Edits to a minibinder against a Streptomyces DUF3558 domain-containing protein

Target, a DUF3558 domain-containing protein from Streptomyces (possibly a single domain of it): MNTPTTRKTAAVALAAAGLLSLAGCSGGGREYAVPHRICDVPMPGSVVEPLLPDGEKLHQSRRLIDDDGTVTGCQTVVVDGPLAVSVDITELDEPLTEDDRHSSLESLEHARNVHMSGTHWAVQGDNRLHLSTPCGTKAADSLSFRFSFAEKAEGAEVTRDTTLRFAKEFVQGEKKKEGCTVR

Starting binder: MREEIKKLGALVADGLQERYRQRGIDPEDVYYNLADPFVADPLKKFIAEKYGADPDEVIEAMKAYLKARQ

The two are predicted to dock like this:
């Protein structure tokens, strides 16, 4: 049996859907399952769920970053929709400095220092969070994290409490995955 | 959307997909990555500085171009 191969360009039909979407799709909210892994880190559903925007489907992927093997970027988005969460993880020979903390305080909106157990420092803005934390492996004396969350996405409750809770769980999960010897 | 902006969107999108390919990242993920400020913000700066074009219009053209090719 020969397999027919046909390339199809089917996306064009959505041009008129704007007029009909009010009648058909208004009941959806979040139509995808809450993931239990973010950026390959196991995460409690209760910590992830508040950050998830309304939509039909999630997509998780890597991002392009400097390719020296010390930075890992990943993201979770609603397909054809907003970001849910994005994370950069950097392996460091030394902790981020006081200058880096100051830079974060200056760059993040309504930034303030926040307490996170086991970190050198953490700075939280409205929908972003930067931190430095010990790790103690041969590959990484320490790790730094940059988080970005959805800004004003429907269905998501992106607050300082929900984002901080997510960051605490994610950092602990990533440190386990990396085999960090310092908590 | 003006034809100049559509051509620029395609040019930038193709370039970024090639960089993803060279780094072993799925070039289809460029489309999804455009929702991420860690990608979009530096890209907007690059577009404005290199081409003198409206970065929001170019990024929307990139999305349309990439979507049509799925």
């Amino acid at each position: 049996m020969n397999t027919p191969t046909t390339r199809k360009t089917a996306a064009v039909a959505l041009a008129a859907a704007g007029l009909l979407s009010l009648a058909g799709c208004s009941g959806g909210g979040r139509e995808y399952a809450v993931p239990h892994r973010i950026c390959d880190v196991p995460m409690p559903g209760s910590v992830v769920e508040p950050l998830l925007p309304d939509g039909e489907k999630l997509h998780q992927s890597r991002r392009l970053i400097d390719d020296d093997g010390t930075v890992t970027g990943c993201q979770t988005v609603v397909v054809d929709g907003p970001l849910a969460v994005s994370v950069d993880i950097t392996e460091l020979d030394e902790p981020l400095t006081e200058d880096d903390r100051h830079s974060s305080l200056e760059s993040l909106e309504h930034a303030r220092n926040v307490h996170m157990s086991g970190t050198h420092w953490a700075v939280q803005g409205d929908n972003r969070l930067h931190l430095s934390t010990p790790c103690g492996t041969k590959a990484a004396d320490s790790l730094s994290f940059r988080f970005s969350f959805a800004e004003k996405a429907e269905g998501a409750e992106v607050t300082r409490d929900t984002t901080l809770r997510f960051a605490k769980e994610f950092v602990q999960g990533e440190k386990k995955k990396e085999g960090c010897t310092v908590r | 959307m003006r034809e100049e902006i559509k051509k620029l969107g395609a040019l930038v999108a193709d370039g970024l997909q090639e960089r993803y390919r060279q780094r072993g990242i799925d070039p289809e993920d460029v489309y999804y990555n455009l929702a991420d400020p860690f990608v979009a913000d530096p890209l907007k700066k690059f577009i404005a500085e290199k081409y003198g074009a409206d970065p929001d219009e170019v990024i929307e053209a990139m999305k349309a171009y990439l979507k049509a090719r799925q």

All structures and outcomes below were predicted by computation, and none was measured in an experiment.

1. The edit D to N at position 29, in helix 2, ranked about level with the starting design, which remained the baseline. D29 had hydrogen-bonded to target H59, whereas N29 bonded to the backbone of target R62, and both rested against target S61. Elsewhere, binder D41 lost its salt bridge with target R128. The new bond may have roughly offset the losses.

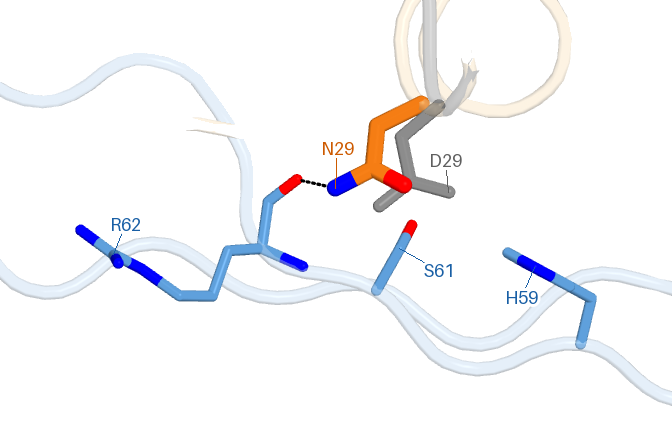
D to N at position 29 beside target H59, S61 and R62, with the old side chain in gray, the new one in orange and the target's residues in blue. Here and below, any dashes link polar atoms that lie close in one sampled model; only those that persist from model to model count as bonds in the text.

2. With N to A at position 33, also in helix 2, the candidate ranked better and became the baseline. N33 had hydrogen-bonded to target S61 and lain against R63 and Q75, while A33 only grazed Q75. The contacts therefore did not explain the gain. Alanine's preference for helices may have contributed, as may the removal of a polar group that is costly to bury.

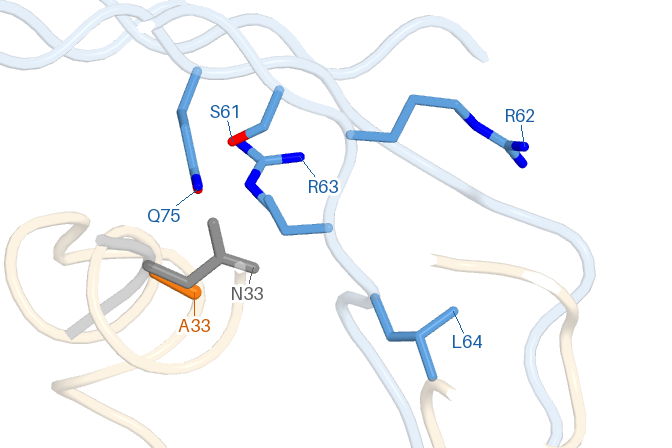
N to A at position 33, with target S61, R63 and Q75.

3. Changing D to Y at position 36, in the loop between helices 2 and 3, had a strongly negative predicted effect, and the baseline stood. D36 had formed a salt bridge with target R63, hydrogen-bonded to S86 and leaned on L83. The candidate could not be placed reliably on the target. A bulky, neutral ring probably suited neither the space nor the charge of this site.

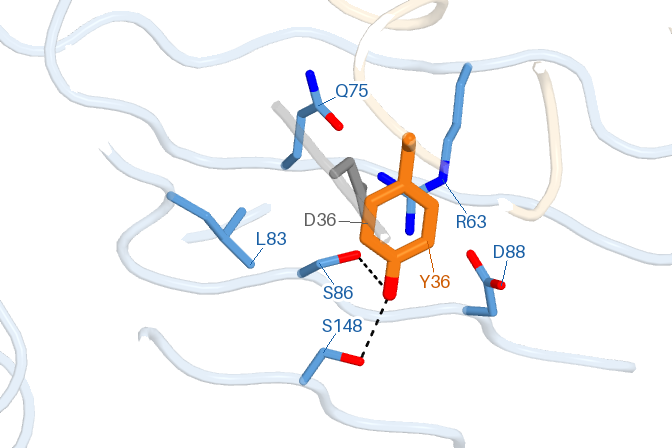
D to Y at position 36, with target R63, Q75, L83 and S86.

4. A to S at position 35 in helix 2, together with F to I at position 38 in helix 3, scored far below the baseline and was dropped. A35 had only brushed target V77, G81, P82 and L83, but F38 had nestled among target R63, S86, R146, F147 and S148. No dependable binding mode emerged. Losing a flat ring that could lie against arginine side chains was the likelier cause, although the edits were not separated.

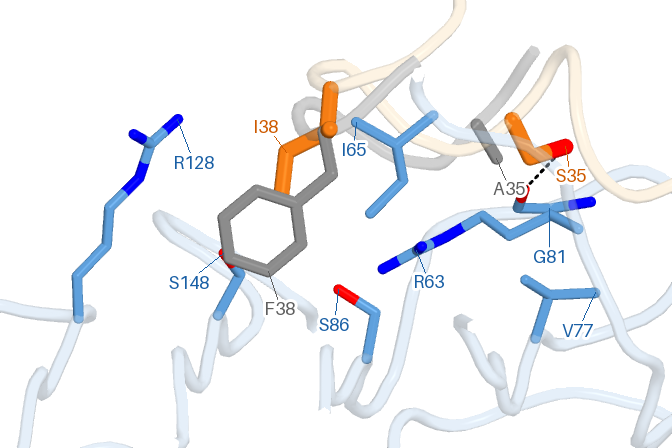
F to I at position 38 and A to S at position 35, with target R63, V77, G81, S86 and S148.

5. The pair Y to F at position 20 in helix 1 and Y to N at position 32 in helix 2 was computed to be highly unfavorable and was not kept. Y20 had rested on target L64, and Y32 had covered target H59, V77 and V79. The candidate's position on the target was uncertain. Phenylalanine keeps the ring, whereas asparagine offers the valines little nonpolar surface, so suspicion fell on position 32, without proof.

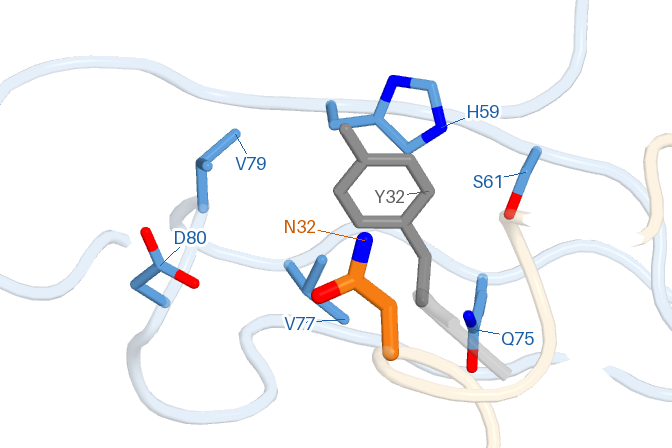
Y to N at position 32, with target H59, V77 and V79.

6. D to E at loop position 36 ranked far worse than the baseline and was discarded. The prediction found no trustworthy arrangement to replace the one in which D36 bonded to target R63 and S86. Glutamate retains the charge but is a methylene longer, which suggested that the reach of the side chain mattered.

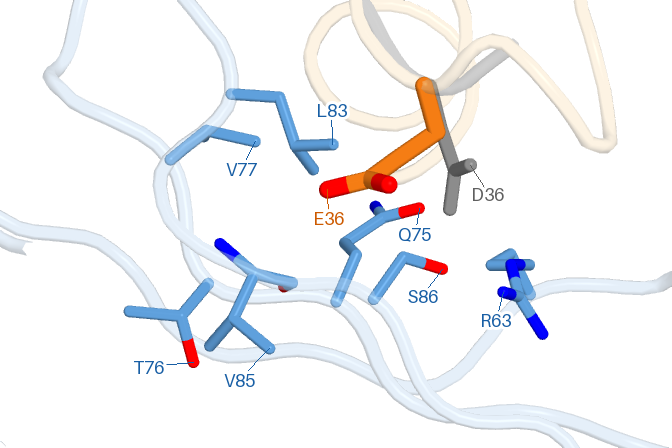
D to E at position 36, laid onto the earlier design's pose, with target R63, Q75, L83 and S86.

7. Combining R to D at position 23 in helix 1 with K to L at position 67 in helix 4 was expected to hurt, and neither edit was carried forward. D23 still lay against target L64, as R23 had, but L67 scarcely reached target D80, with which K67 had formed a salt bridge. The lost ion pair could have been responsible, as could the new negative charge near the target's acidic loop of D66, D67 and D68.

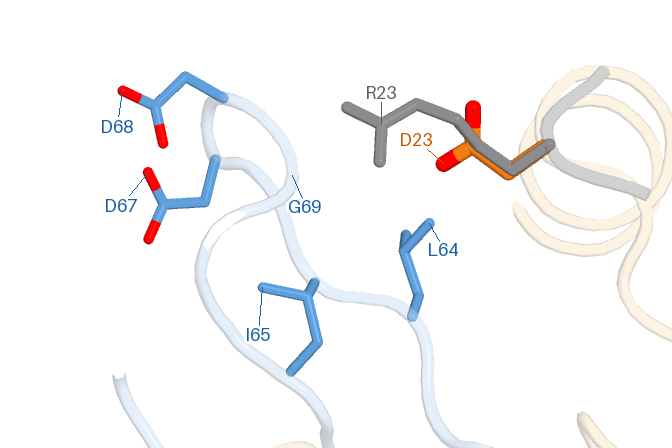
R to D at position 23, with target L64, I65, D67 and D68.

8. For D to T at loop position 36, the predicted effect was strongly negative, leaving the baseline in place. The complex could not be modelled with confidence. Threonine is small and can hydrogen-bond, but it is branched and neutral, and presumably could not reproduce the hold of D36 on target R63 and S86.

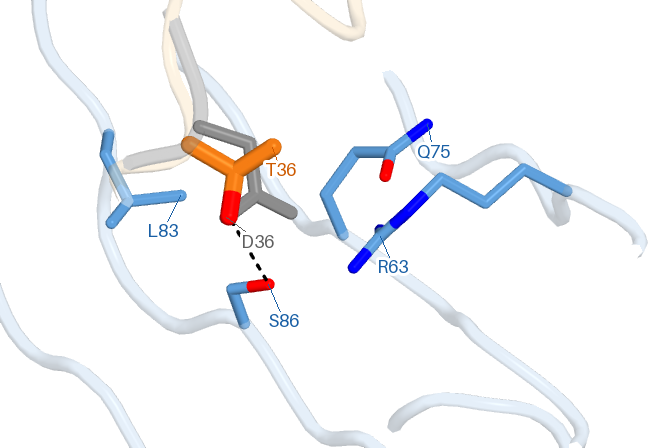
D to T at position 36, with target R63, Q75, L83 and S86.

9. The candidate with Y to K at position 31, in helix 2, scored below the baseline and was set aside. Y31 had hydrogen-bonded to target D80, whereas K31 made no lasting contact despite its complementary charge. Binder K67 also lost its salt bridge with D80, and binder P37 lost touch with target L83. The rigid tyrosine may have steadied this edge of the interface in a way that flexible lysine could not.

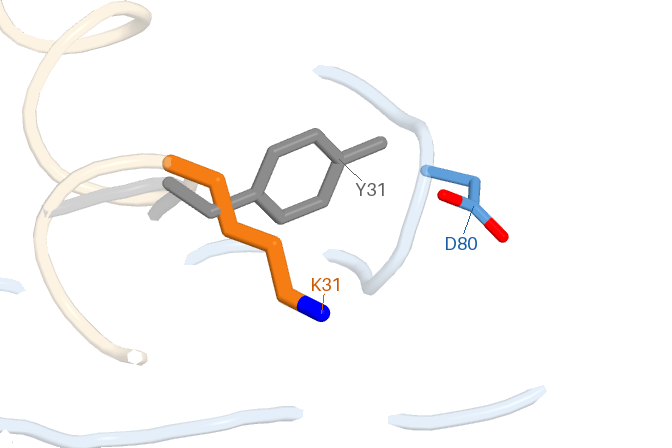
Y to K at position 31, with target D80.

10. K to R at position 6 in helix 1, with V to F at position 39 in helix 3, was computed to be favorable, and both edits entered the baseline. Neither residue at position 6 touched the target consistently. F39 lay against target R63, as V39 had, and binder F38 gained a contact with target R128. A broader, aromatic face against the arginine was a plausible explanation, but neither edit was tested alone.

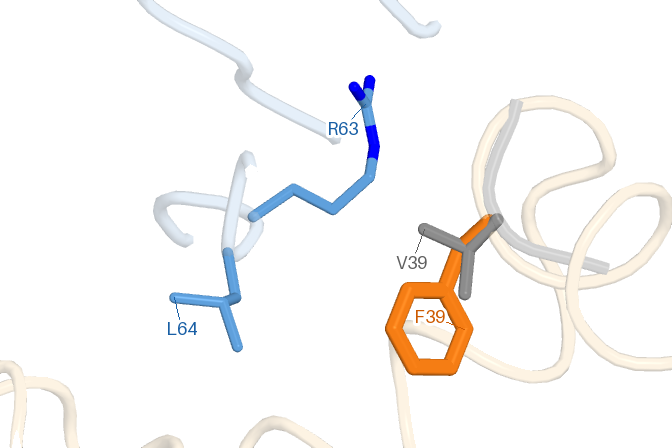
V to F at position 39, with target R63 and L64.

11. F to E at position 38, in helix 3, ranked far worse and was rejected. E38 formed a salt bridge with target R128 and a hydrogen bond to H130, but it sat near the like charge of target D88 and gave up the ring's packing against R63, S86 and R146 through S148. Binder R19 and R23 also lost the salt bridges they had by then formed with target D66. The new polar bonds apparently could not make up for the lost packing and the repulsion.

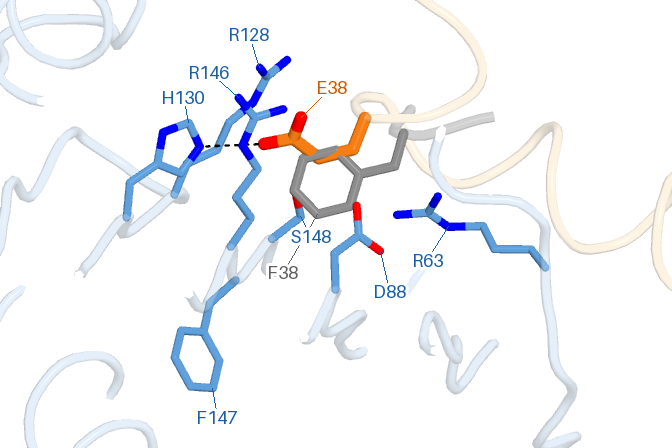
F to E at position 38, with target R63, D88, R128, H130 and R146.

12. The edit I to M at position 25, in the loop after helix 1, was expected to help and was adopted into the baseline. I25 had touched only target L64, while M25 stretched along R62, R63 and L64. The longer, unbranched side chain probably followed this stretch of the target more closely.

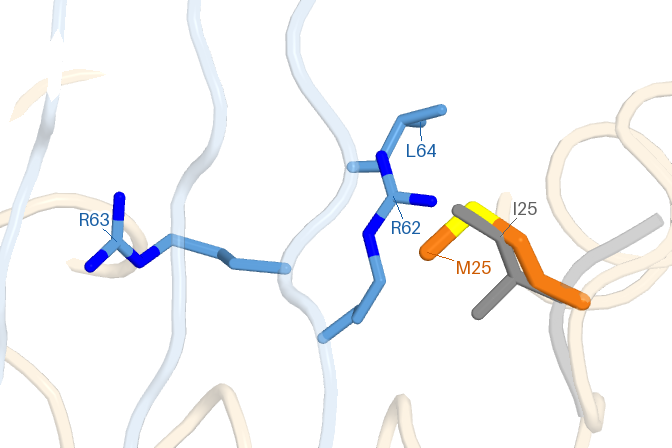
I to M at position 25, with target R62, R63 and L64.

13. D to E at loop position 36, made this time on the updated baseline, scored far below it and was not retained. D36 now lay against target Q75 as well as L83, while still bonding to R63 and S86. Glutamate again left the binder without a reliable placement, so the gains elsewhere had not made the longer side chain acceptable.

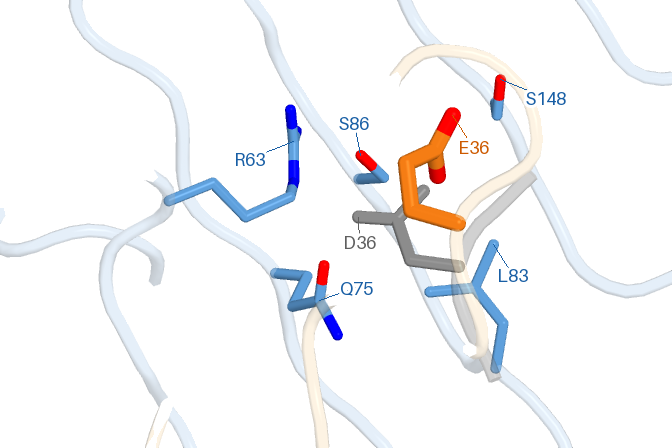
D to E at position 36, with target R63, Q75, L83 and S86.

14. A to Q at position 33 in helix 2, paired with D to Y at loop position 36, had a large negative predicted effect, and the baseline held. The binder shifted on the target. Q33 reached target R63, while Y36 abandoned the aspartate's partners, lying against target V77 and G81 and bonding to the backbone of V78 and G81. New hydrogen bonds formed from binder D29 and Y32, but binder Y31, Y32 and F38 lost contact with target D80, V79 and R146, respectively. Tyrosine alone had already ranked far worse, making it the likely cause.

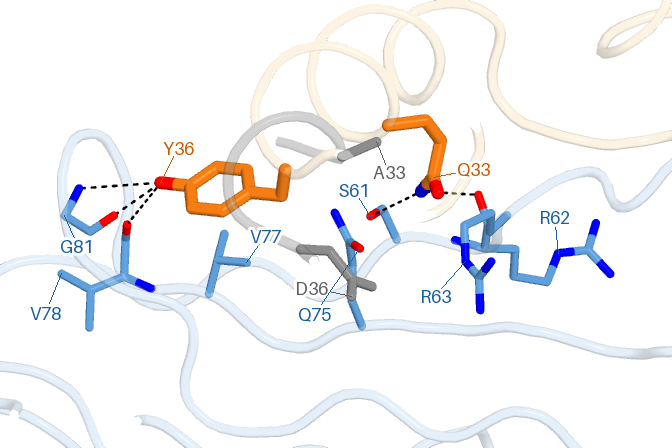
D to Y at position 36 and A to Q at position 33, with target R63, Q75, V77, V78 and G81.

15. D to N at loop position 36 was computed to be unfavorable, though less severely than the other replacements there, and was not kept. N36 stayed in the site, hydrogen-bonding to target Q75 and S86 and touching R63 and L83, but the salt bridge with R63 was gone. Binder R19 lost its ion pair with target D66, while binder R23 gained one with target D67. The series suggested that aspartate's shape preserved the fit and its charge added to the predicted binding.

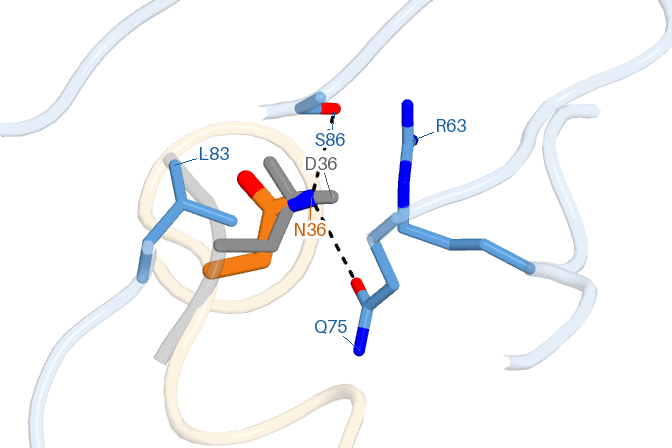
D to N at position 36, with target R63, Q75, L83 and S86.

16. R to K at position 19 in helix 1, with M to F at loop position 25, made no appreciable difference to the ranking, so the baseline stayed. K19 kept the arginine's contact with target L64 and its salt bridge with D66, and F25 covered target R62 through L64 as methionine had. Both positions seemed to tolerate a chemically similar residue.

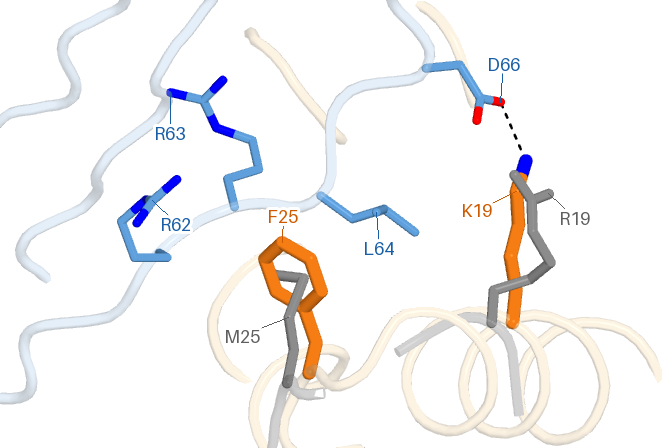
M to F at position 25 and R to K at position 19, with target R62, R63, L64 and D66.

The best design overall was candidate 12, which carried K to R at position 6, I to M at position 25, N to A at position 33 and V to F at position 39. It ranked far better than the starting design, and its interface was predicted with confidence.

Final binder: MREEIRKLGALVADGLQERYRQRGMDPEDVYYALADPFFADPLKKFIAEKYGADPDEVIEAMKAYLKARQ

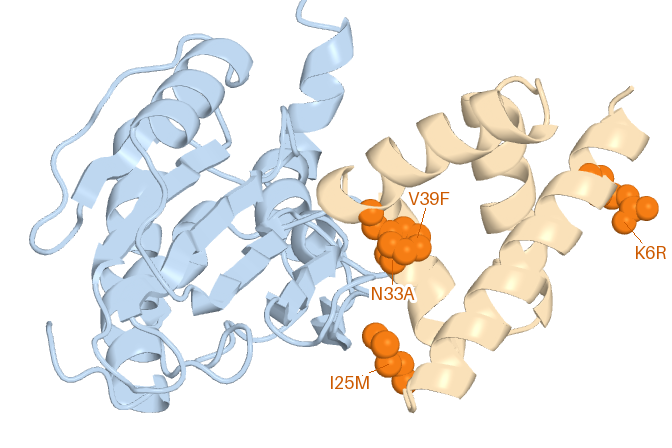
The whole final complex, with the target in pale blue, the binder in pale orange and the side chains that differ from the start as orange spheres.

The predictions favored a binder built around target R63, with aspartate at binder position 36 bonding to that arginine and to S86, and phenylalanine at position 38 lying among target R63, R128 and R146 through S148. At 36, longer, branched, bulky and neutral replacements all ranked worse, and at 38 an acid near target D88 was something to avoid. Phenylalanine at 39 also lay against R63, although its benefit was seen only alongside the edit at position 6.

Around this center, the predictions favored alanine over asparagine at binder position 33, a long nonpolar side chain at 25 along target R62 through L64, and tyrosine over lysine at 31 facing target D80. Less directly, they supported keeping the tyrosines at 20 and 32 against target L64 and V77/V79, and positive charges at 19, 23 and 67 opposite target D66 and D80. A complementary charge alone was not enough when it came at the cost of a well-fitted side chain.